# Side-chain swaps in an antibody Fv against a bacterial zinc-finger domain protein

The target is a bacterial transcription factor zinc-finger domain-containing protein.

Target sequence: MAPQRYQCPVCGYPDLPEPPYTAESGASYDICPSCGFEFGYDDEARGVTFEEWRAKWVAGGMKWSSRGLSAPPGWDPAAQLRTLGVQ

Starting Fv, numbered sequentially along each chain: VH: QVQLVQSGAEVKKPGSSVKVSCKASGGIFTYYSIHWVRQAPGQGLEYLGYINGDNGDTNYNEKFKGRVTITADKSTSTAYMELSSLRSEDTAVYYCARSIGGGYYASLGYWGQGTMVTVSS VL: DVVMTQSPLSLPVTLGQPASISCRSSQSLVDDEGISILYWFQQRPGQSPRRLIYKGSNRYSGVPDRFSGSGSGTDFTLKISRVEAEDVGVYYCMQSLYSPPTFGQGTKLEIK

Co-folded model of the target and the binder:
């Protein structure tokens, strides 16, 4: 099977390493490197919705969240976010 | 789905080395770290070390005094743990475990089936 | 190394009754963001360990709600509200705030 990448449902980041949620395993508990949302924790444990987190991330200037992984060259968070709305 | 499949059981003599493999599937290997933990018969869990799948950085429990070496092959999504100068006290089931998320803490969210290593004269 | 101390080490329980397992660390497990970096695992007989609780008190997806974690800092508790036959096994706490990660001794839960 070809390598798969998955889109962050909060900010549109296209390269998550596994689906944020599956019927089989539930949440991935991955942290989106773009917006910082932790799947399973921020929503299930803390009760934050995708829209609430997105709004905070946008208001904060759409900054790259990860300290360990660098943003891709030419990273354009506004363009990234638009792919989520179109999709 | 995430799976960690380890190599088969081994019987070794004191003084020799063992190398256990752990093949990961169900995610992008280089995003996660692979950790190694062992369990002697009837005993608790003991941490050995990890490897970062992206850059190959390792960290080892100092208790093993340089006897443990952890490596990875990105092209096969496989981590390896080698333990040298084996002693009877090293008889244990050796587990690999994958972290959850890209965080720094060892979360050990997924575990391999274990590999029994028996060290006997 | 951070010492993790579980009690009791052996826990016989009648089916349907509650169980409680204590885990104490020799150092505070609170990180820069106020999160306790404490995990609980279950190991059923003959099986690999499996994840139960993360960050001190949060159940992983799929873990039955009869399991709960509580505590912070140095004192943590795993509770099972009503023990079922499938809960037999050994339970471990683990800290991973400090290198190396260290485990409690394990608590063997049995049905009496």
């Amino acid at each position: 099977m070809a390598p798969q990448r998955y889109q962050c449902p909060v900010c549109g980041y296209p390269d998550l390493p596994e689906p944020p949620y599956t019927a089989e395993s539930g949440a991935s508990y991955d942290i989106c490197p773009s917006c910082g949302f932790e799947f399973g924790y921020d929503d299930e444990a803390r009760g934050v919705t995708f829209e609430e987190w997105r709004a905070k991330w946008v208001a904060g200037g759409m900054k790259w969240s990860s300290r360990g992984l660098s943003a891709p060259p030419g990273w354009d968070p506004a363009a990234q976010l638009r792919t989520l709305g179109v999709q | 789905q995430v799976q960690l499949v380890q190599s088969g059981a081994e019987v070794k003599k004191p003084g020799s080395s063992v190398k256990v493999s752990c093949k990961a599937s169900g995610g992008i290997f280089t995003y996660y770290s692979i950790h190694w933990v062992r369990q002697a018969p009837g005993q608790g869990l003991e941490y050995l070390g990890y490897i970062n799948g992206d850059n190959g950085d390792t960290n080892y429990n100092e208790k093993f005094k340089g006897r443990v070496t952890i490596t990875a092959d990105k092209s096969t999504s496989t981590a390896y743990m080698e333990l040298s100068s084996l002693r009877s006290e090293d008889t244990a089931v050796y587990y690999c475990a994958r972290s959850i998320g890209g965080g720094y803490y060892a979360s050990l969210g997924y575990w391999g089936q274990g590999t029994m290593v028996t060290v006997s004269s | 190394d951070v010492v993790m101390t579980q009690s009791p080490l052996s826990l016989p329980v009648t089916l349907g009754q509650p169980a409680s397992i204590s885990c104490r660390s020799s150092q505070s497990l609170v990180d820069d963001e106020g999160i306790s970096i404490l995990y609980w695992f279950q190991q059923r007989p003959g099986q690999s360990p499996r994840r139960l609780i993360y960050k001190g008190s949060n159940r992983y997806s799929g873990v039955p709600d009869r399991f709960s974690g509580s505590g912070s800092g140095t004192d943590f508790t795993l509770k099972i509200s009503r023990v079922e036959a499938e809960d037999v096994g050994v339970y471990y706490c683990m800290q991973s705030l400090y290198s190396p990660p260290t485990f409690g001794q394990g608590t063997k839960l049995e049905i009496k």

All structures and effects described here are computed predictions, and none has been tested by experiment.

## CDR-H3, CDR-H2 and the loop around target G68

With heavy Y104R, the predicted affinity of the binder for the target rises. The CDR-H3 tyrosine only grazes target R67 and G68, so little packing is given up. The arginine, however, puts a positive charge near target R67, which would ordinarily be unfavorable, and the contacts do not explain the gain. This mutant becomes the parent, the best design so far and the base for further swaps.

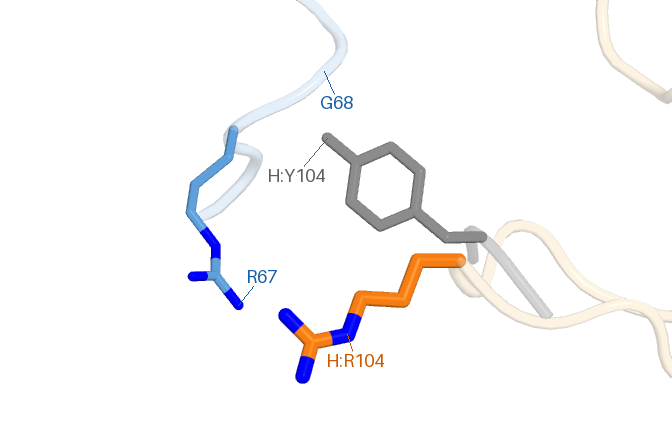
Heavy Y104R beside target R67 and G68, with the old side chain in gray, the new one in orange and the target residues in blue. The close-ups each come from a single predicted structure, whose polar contacts are dashed; a bond that most other predictions lack is treated as absent in the text.

The mutant combining heavy D54Y with light I37M/S57T falls far short of the parent in predicted binding. None of the original residues has a steady target contact, and the mutant cannot be placed on the target with confidence. The loss therefore has no structural explanation, and the parent is kept.

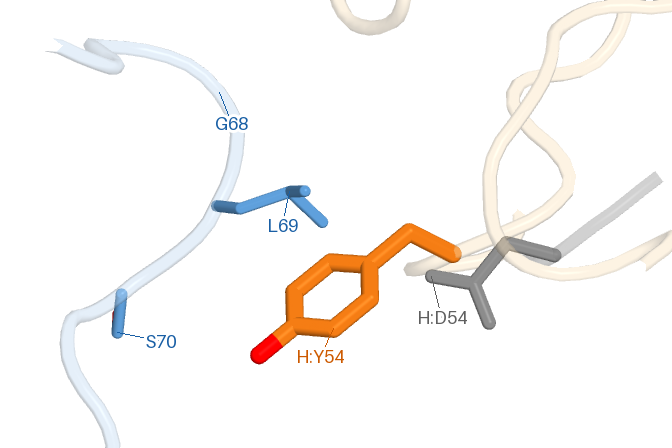
Heavy D54Y with target G68, L69 and S70.

Binding after heavy G101V with light I37M is predicted to be much stronger. Heavy G101 only brushes target S28, Y29 and D30, whereas valine packs against target G68 and L69. Heavy Y31 also gains hydrogen bonds to target Y13 and the D15 backbone, and packs against target P33. Some packing is lost, including that of heavy I100 on target Y29.

Light residue 37 has no steady contact before or after, so the valine's nonpolar contact is the likelier cause, although this mutant does not separate the two. Both swaps are carried forward.

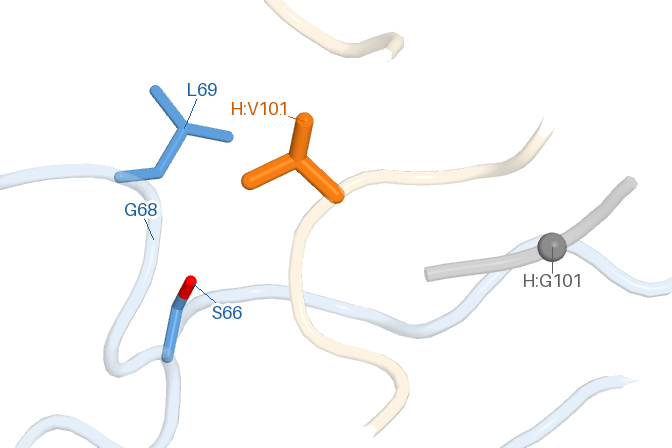
Heavy G101V with target S66, G68 and L69, the old binder superposed on the new pose.

With heavy D54Y/V101G/S107E, the modelled affinity falls steeply. Returning to glycine removes the valine's packing on target G68 and L69, and heavy Y31 loses its new hydrogen bonds. Heavy residue 54 touches target L69 as either aspartate or tyrosine, while heavy E107 comes near the like-charged target E38. The reversal suggests that valine supports the CDR-H1 contacts, but the swap is not isolated. The parent stands.

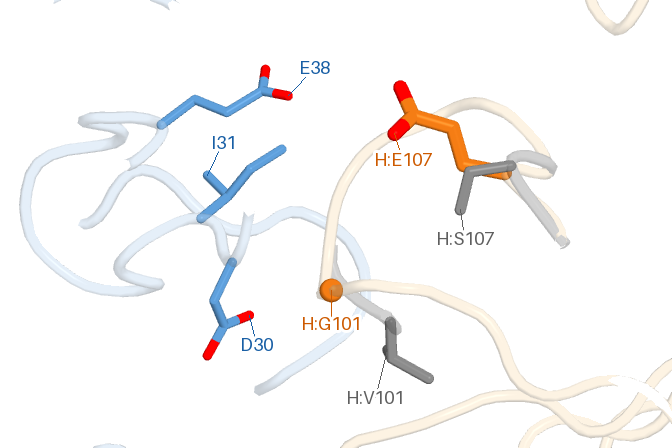
Heavy V101G/S107E with target D30, I31 and E38, the old binder superposed on the new pose.

The heavy D54Y single mutant roughly parallels the parent in predicted binding. The CDR-H2 aspartate already rests against target L69, and tyrosine extends the contact to target S70 without evident benefit. The swap is not kept, but its neutrality suggests that it did not by itself cause the earlier losses.

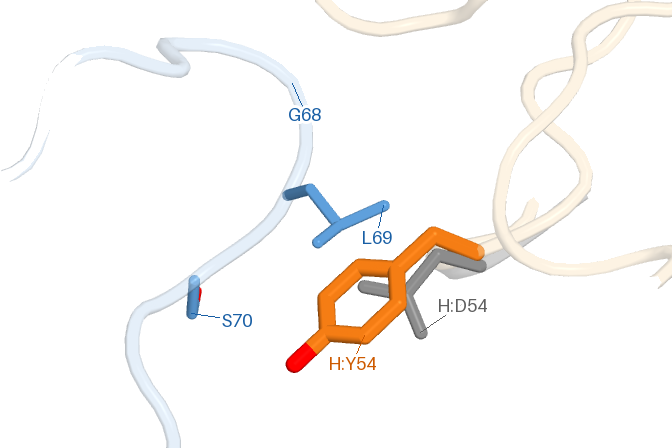
Heavy D54Y beside target G68, L69 and S70.

Computed binding after heavy V101H with light I35L is much weaker. Histidine keeps the contact with target G68 but loses target L69, while light residue 35 in CDR-L1 lies against target Y41 either way. A larger, more polar ring probably suits the target leucine less well than valine does, though the light swap may contribute. Neither is retained.

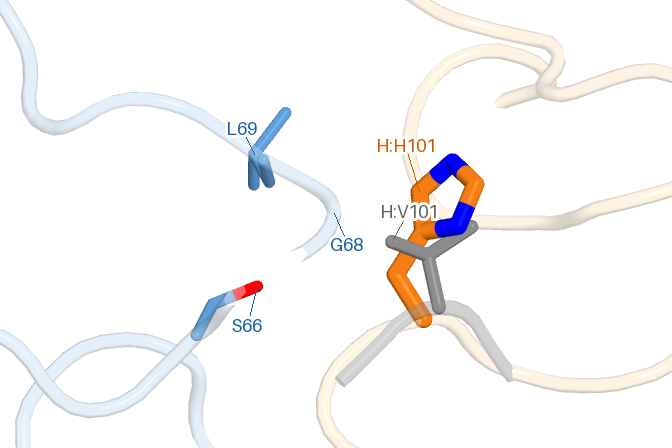
Heavy V101H with target S66, G68 and L69.

With heavy V101P and light I35R, the expected affinity drops sharply. Proline keeps target L69 but loses target G68, and heavy Y32 no longer hydrogen-bonds to target E18. Light R35 still packs against target Y41. The restricted backbone of proline may reshape CDR-H3, so nonpolar character alone may not suffice here. The parent is unchanged.

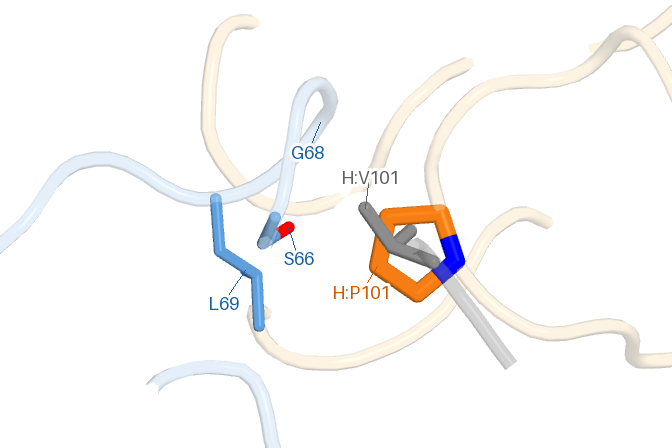
Heavy V101P with target S66, G68 and L69.

The mutant pairing heavy D54Y with light I35R about matches the parent in modelled binding. Tyrosine again covers target L69 and S70, and arginine, with its long aliphatic stem, preserves the packing on target Y41. Neither swap is adopted. Tolerance of light I35R here points to proline as the main liability in the preceding mutant.

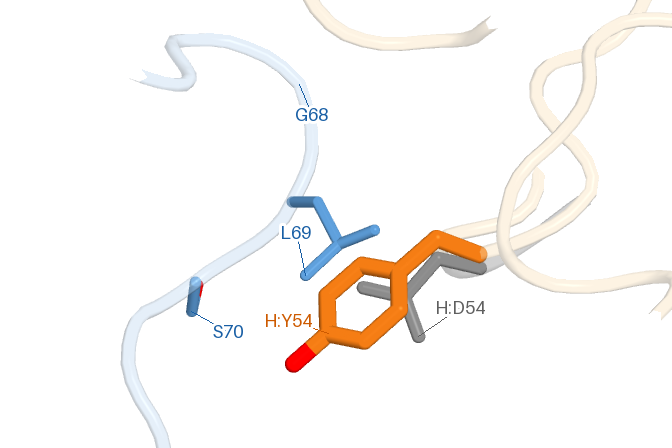
Heavy D54Y near target G68, L69 and S70.

## CDR-H2 and the light-chain contacts around target Y29

Binding after heavy N52S with light Y54S/N58L is predicted to be far weaker. The shorter serine at heavy 52 loses the hydrogen bond to the target G68 backbone. Light Y54, a framework residue, packs against target Y29 and Y41 and hydrogen-bonds to the target G40 backbone, and serine does none of this.

Light L58 picks up packing on both target tyrosines, apparently without making up the difference, and heavy Y31, Y32 and V101 each lose some packing. All three swaps are discarded.

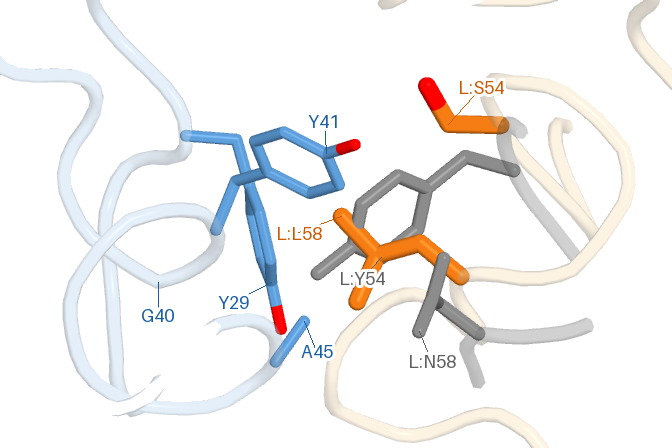
Light Y54S/N58L with target Y29, G40, Y41 and A45.

With heavy D54Y/A106I/S107E, the predicted affinity rises. Heavy Y54 packs against target L69 and S70, heavy I106 has no steady contact, and heavy E107 sits near the like-charged target E38. Elsewhere, light S61 trades a hydrogen bond to the target S25 backbone for bonds to target Y29 and the A27 backbone. Heavy R104 is no longer close to target R67, and light I35 loses its packing on target Y41.

Since heavy D54Y alone is neutral, the CDR-H3 swaps may help indirectly by adjusting the loop or the pose, but neither is tested alone. All three enter the parent.

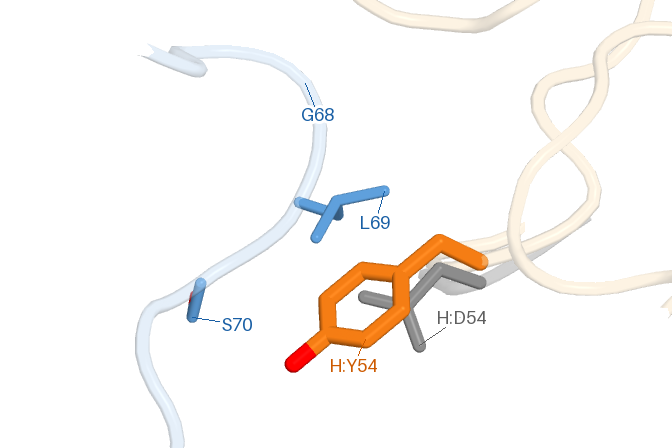
Heavy D54Y alongside target G68, L69 and S70.

## CDR-H1, CDR-H3 and CDR-L2 along target Y13 to I31

The heavy Y31H mutant underperforms the parent in computed binding. Histidine preserves the hydrogen bonds to target Y13 and the D15 backbone, and the packing on target P17 and L69, but no longer reaches target P33. The larger tyrosine appears to contribute through its packing surface as well as its hydroxyl, and it is kept.

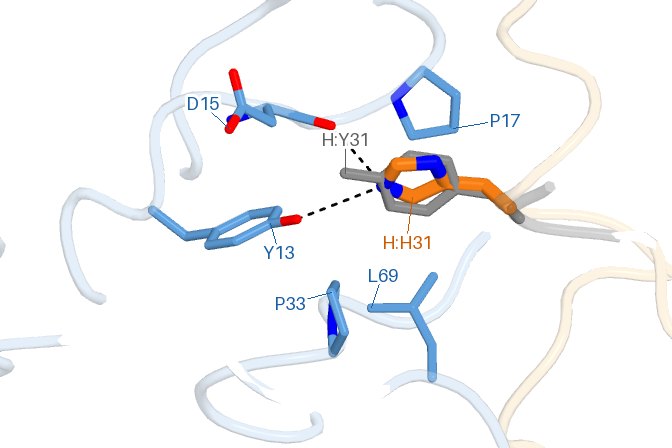
Heavy Y31H with target Y13, D15, P17, P33 and L69.

Modelled binding after heavy I100P/G103A with light Y60T is much weaker. Heavy I100 packs against target D30 and I31, while proline retains only the latter. Heavy residue 103 still just skims target I31, and light T60 still meets target Y29. These modest changes hardly explain so large a loss, though a stiffer CDR-H3 or the missing aromatic ring could contribute. The parent stays.

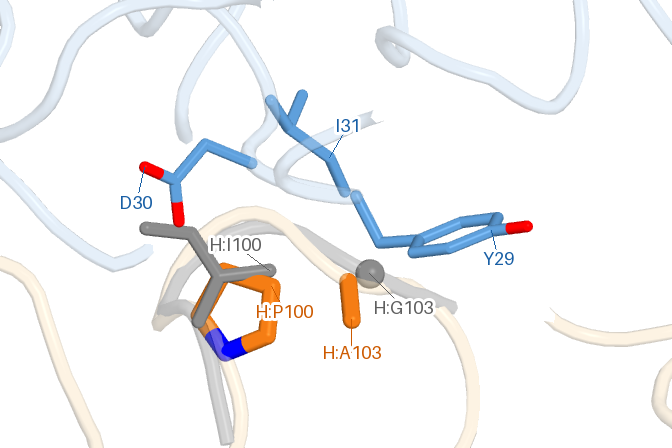
Heavy I100P/G103A with target Y29, D30 and I31.

With heavy Y54M and light I35D/Y60I, the predicted affinity falls a long way. In the parent, heavy Y54 covers target L69 and S70, light Y60 lies against target Y29, and light I35 is marginal to target Y41. The mutant removes two aromatic rings and adds a negative charge, but it yields no reliable model of the complex, so the cause is unresolved. It is set aside.

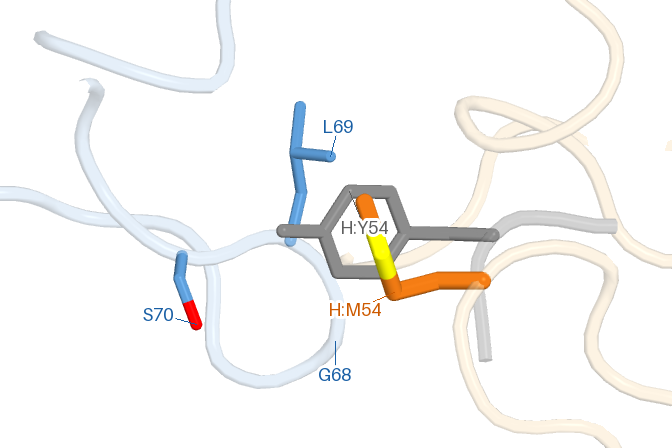
Heavy Y54M with target G68, L69 and S70.

The mutant carrying heavy G103V and light Y54W/S61R greatly underperforms the parent in predicted binding. Valine adds packing on target I31. Tryptophan still meets target Y29 and Y41 but lacks tyrosine's hydrogen bond to the target G40 backbone. Light R61 gains a salt bridge to target E44 and a bond to the target S25 backbone, while giving up serine's side-chain bonds to target A27 and Y29.

The added contacts do not translate into a gain, perhaps because the smaller original residues fit more exactly. None of the swaps is kept.

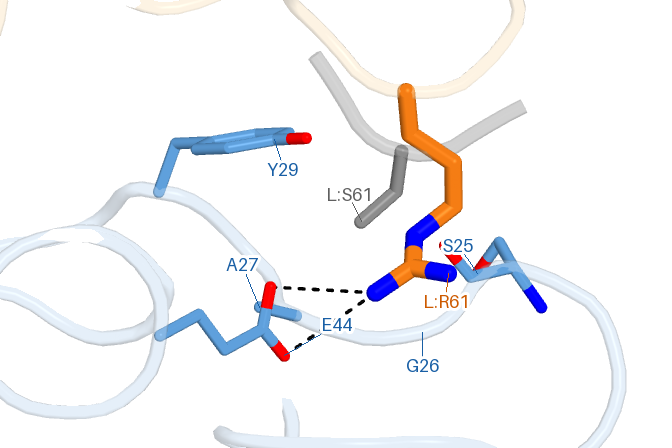
Light S61R with target S25, G26, A27, Y29 and E44.

Binding after heavy Y32K with light R59V is expected to be far weaker. Heavy Y32 packs against target P17 and D30 and hydrogen-bonds to target E18 and D30. Lysine forms salt bridges with both acids but loses the packing, and heavy Y31 and light S61 lose hydrogen bonds. Light residue 59 scarcely touches target Y29 in either form. Charge pairing seems a poor substitute for the ring, although an indirect effect of the light swap is possible. The parent is retained.

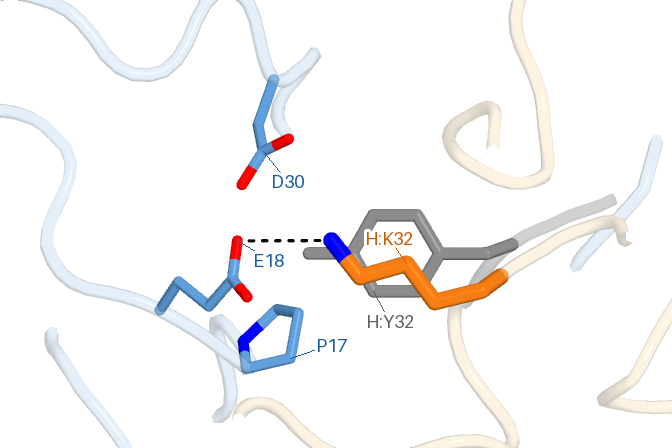
Heavy Y32K with target P17, E18 and D30.

With heavy G102D and light K55R/Y60F, the computed affinity falls. Aspartate adds packing on target I31 and a backbone-to-backbone hydrogen bond with target R67. Light R55 keeps the salt bridge to target E38 and the packing on target Y41, and light F60 stays against target Y29. The contacts do not account for the decline, and the swaps are dropped.

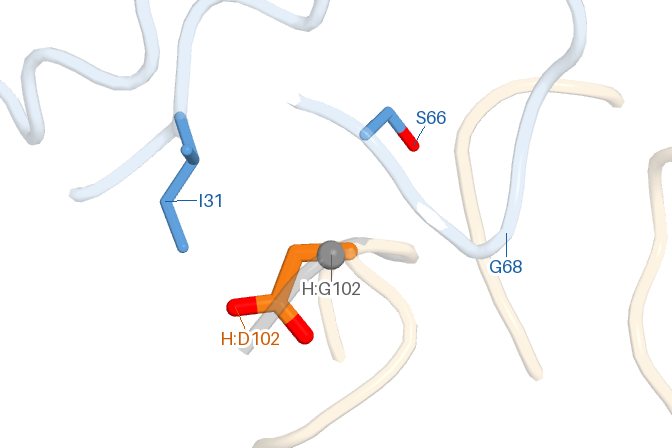
Heavy G102D with target I31, S66 and G68.

## CDR-L2 and CDR-H2 against the target backbone

The mutant with heavy Y54R and light Y60W/S61L trails far behind the parent in modelled binding. The swaps replace the tyrosines that rest on target L69 and S70 and on target Y29, and leucine lacks the hydroxyl that light S61 offers to target A27 and Y29. No dependable pose is obtained, so these remain only candidate causes. The parent is kept.

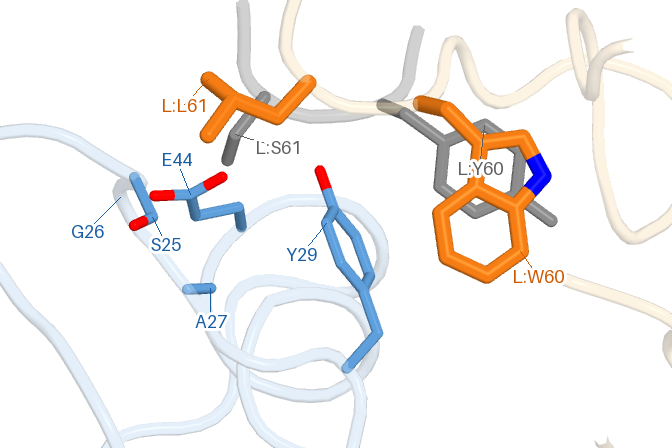
Light Y60W/S61L with target S25, G26, A27, Y29 and E44.

Predicted binding after heavy N52L is weaker. Asparagine hydrogen-bonds to the target G68 backbone, whereas the similarly sized but nonpolar leucine makes no steady contact. Heavy Y32 also loses its packing on target D30. The amide appears to matter here, and asparagine stays.

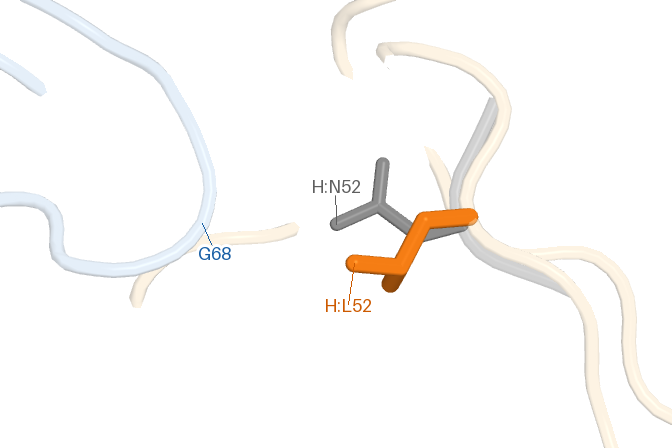
Heavy N52L with target G68.

## The interface as a whole

The best design carries heavy D54Y/G101V/Y104R/A106I/S107E and light I37M. It is predicted to bind far better than the starting Fv, and its interface is modelled with confidence.

Final Fv: VH: QVQLVQSGAEVKKPGSSVKVSCKASGGIFTYYSIHWVRQAPGQGLEYLGYINGYNGDTNYNEKFKGRVTITADKSTSTAYMELSSLRSEDTAVYYCARSIVGGRYIELGYWGQGTMVTVSS VL: DVVMTQSPLSLPVTLGQPASISCRSSQSLVDDEGISMLYWFQQRPGQSPRRLIYKGSNRYSGVPDRFSGSGSGTDFTLKISRVEAEDVGVYYCMQSLYSPPTFGQGTKLEIK

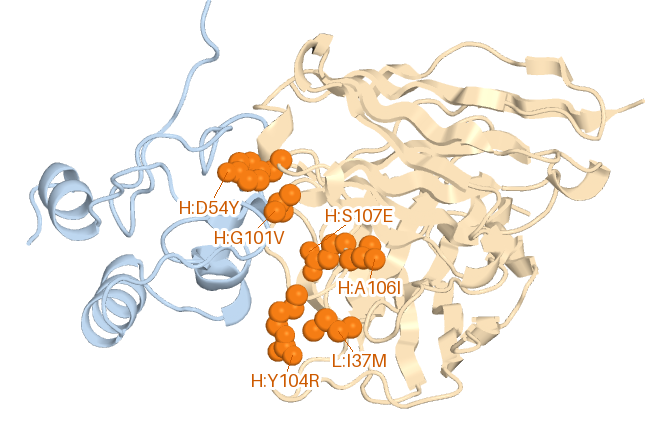
The final complex, with the target in pale blue, the binder in pale orange and the side chains that differ from the start as orange spheres.

On the heavy chain, the predictions favor a compact nonpolar valine at 101 against target G68 and L69, and an asparagine at 52 that bonds to the same loop's backbone. They favor tyrosines at 31 and 32, which combine packing around target P17 with hydrogen bonds to target Y13, D15, E18 and D30. Heavy I28 and I100 add packing, and heavy R98 pairs with target E18. Heavy 54 accepts aspartate or tyrosine. Heavy R104 and the combination containing heavy I106 and E107 are favored for reasons their direct contacts do not reveal.

On the light chain, the favored arrangement has tyrosines at 54 and 60 against target Y29, a lysine at 55 paired with target E38, and a small hydrogen-bonding serine at 61. The evidence for these comes only from combined swaps.

The predictions argue against histidine at heavy 31 and leucine at heavy 52. Less directly, they disfavor glycine, histidine or proline at heavy 101, and trading a well-placed ring or hydroxyl for extra bulk or a new salt bridge.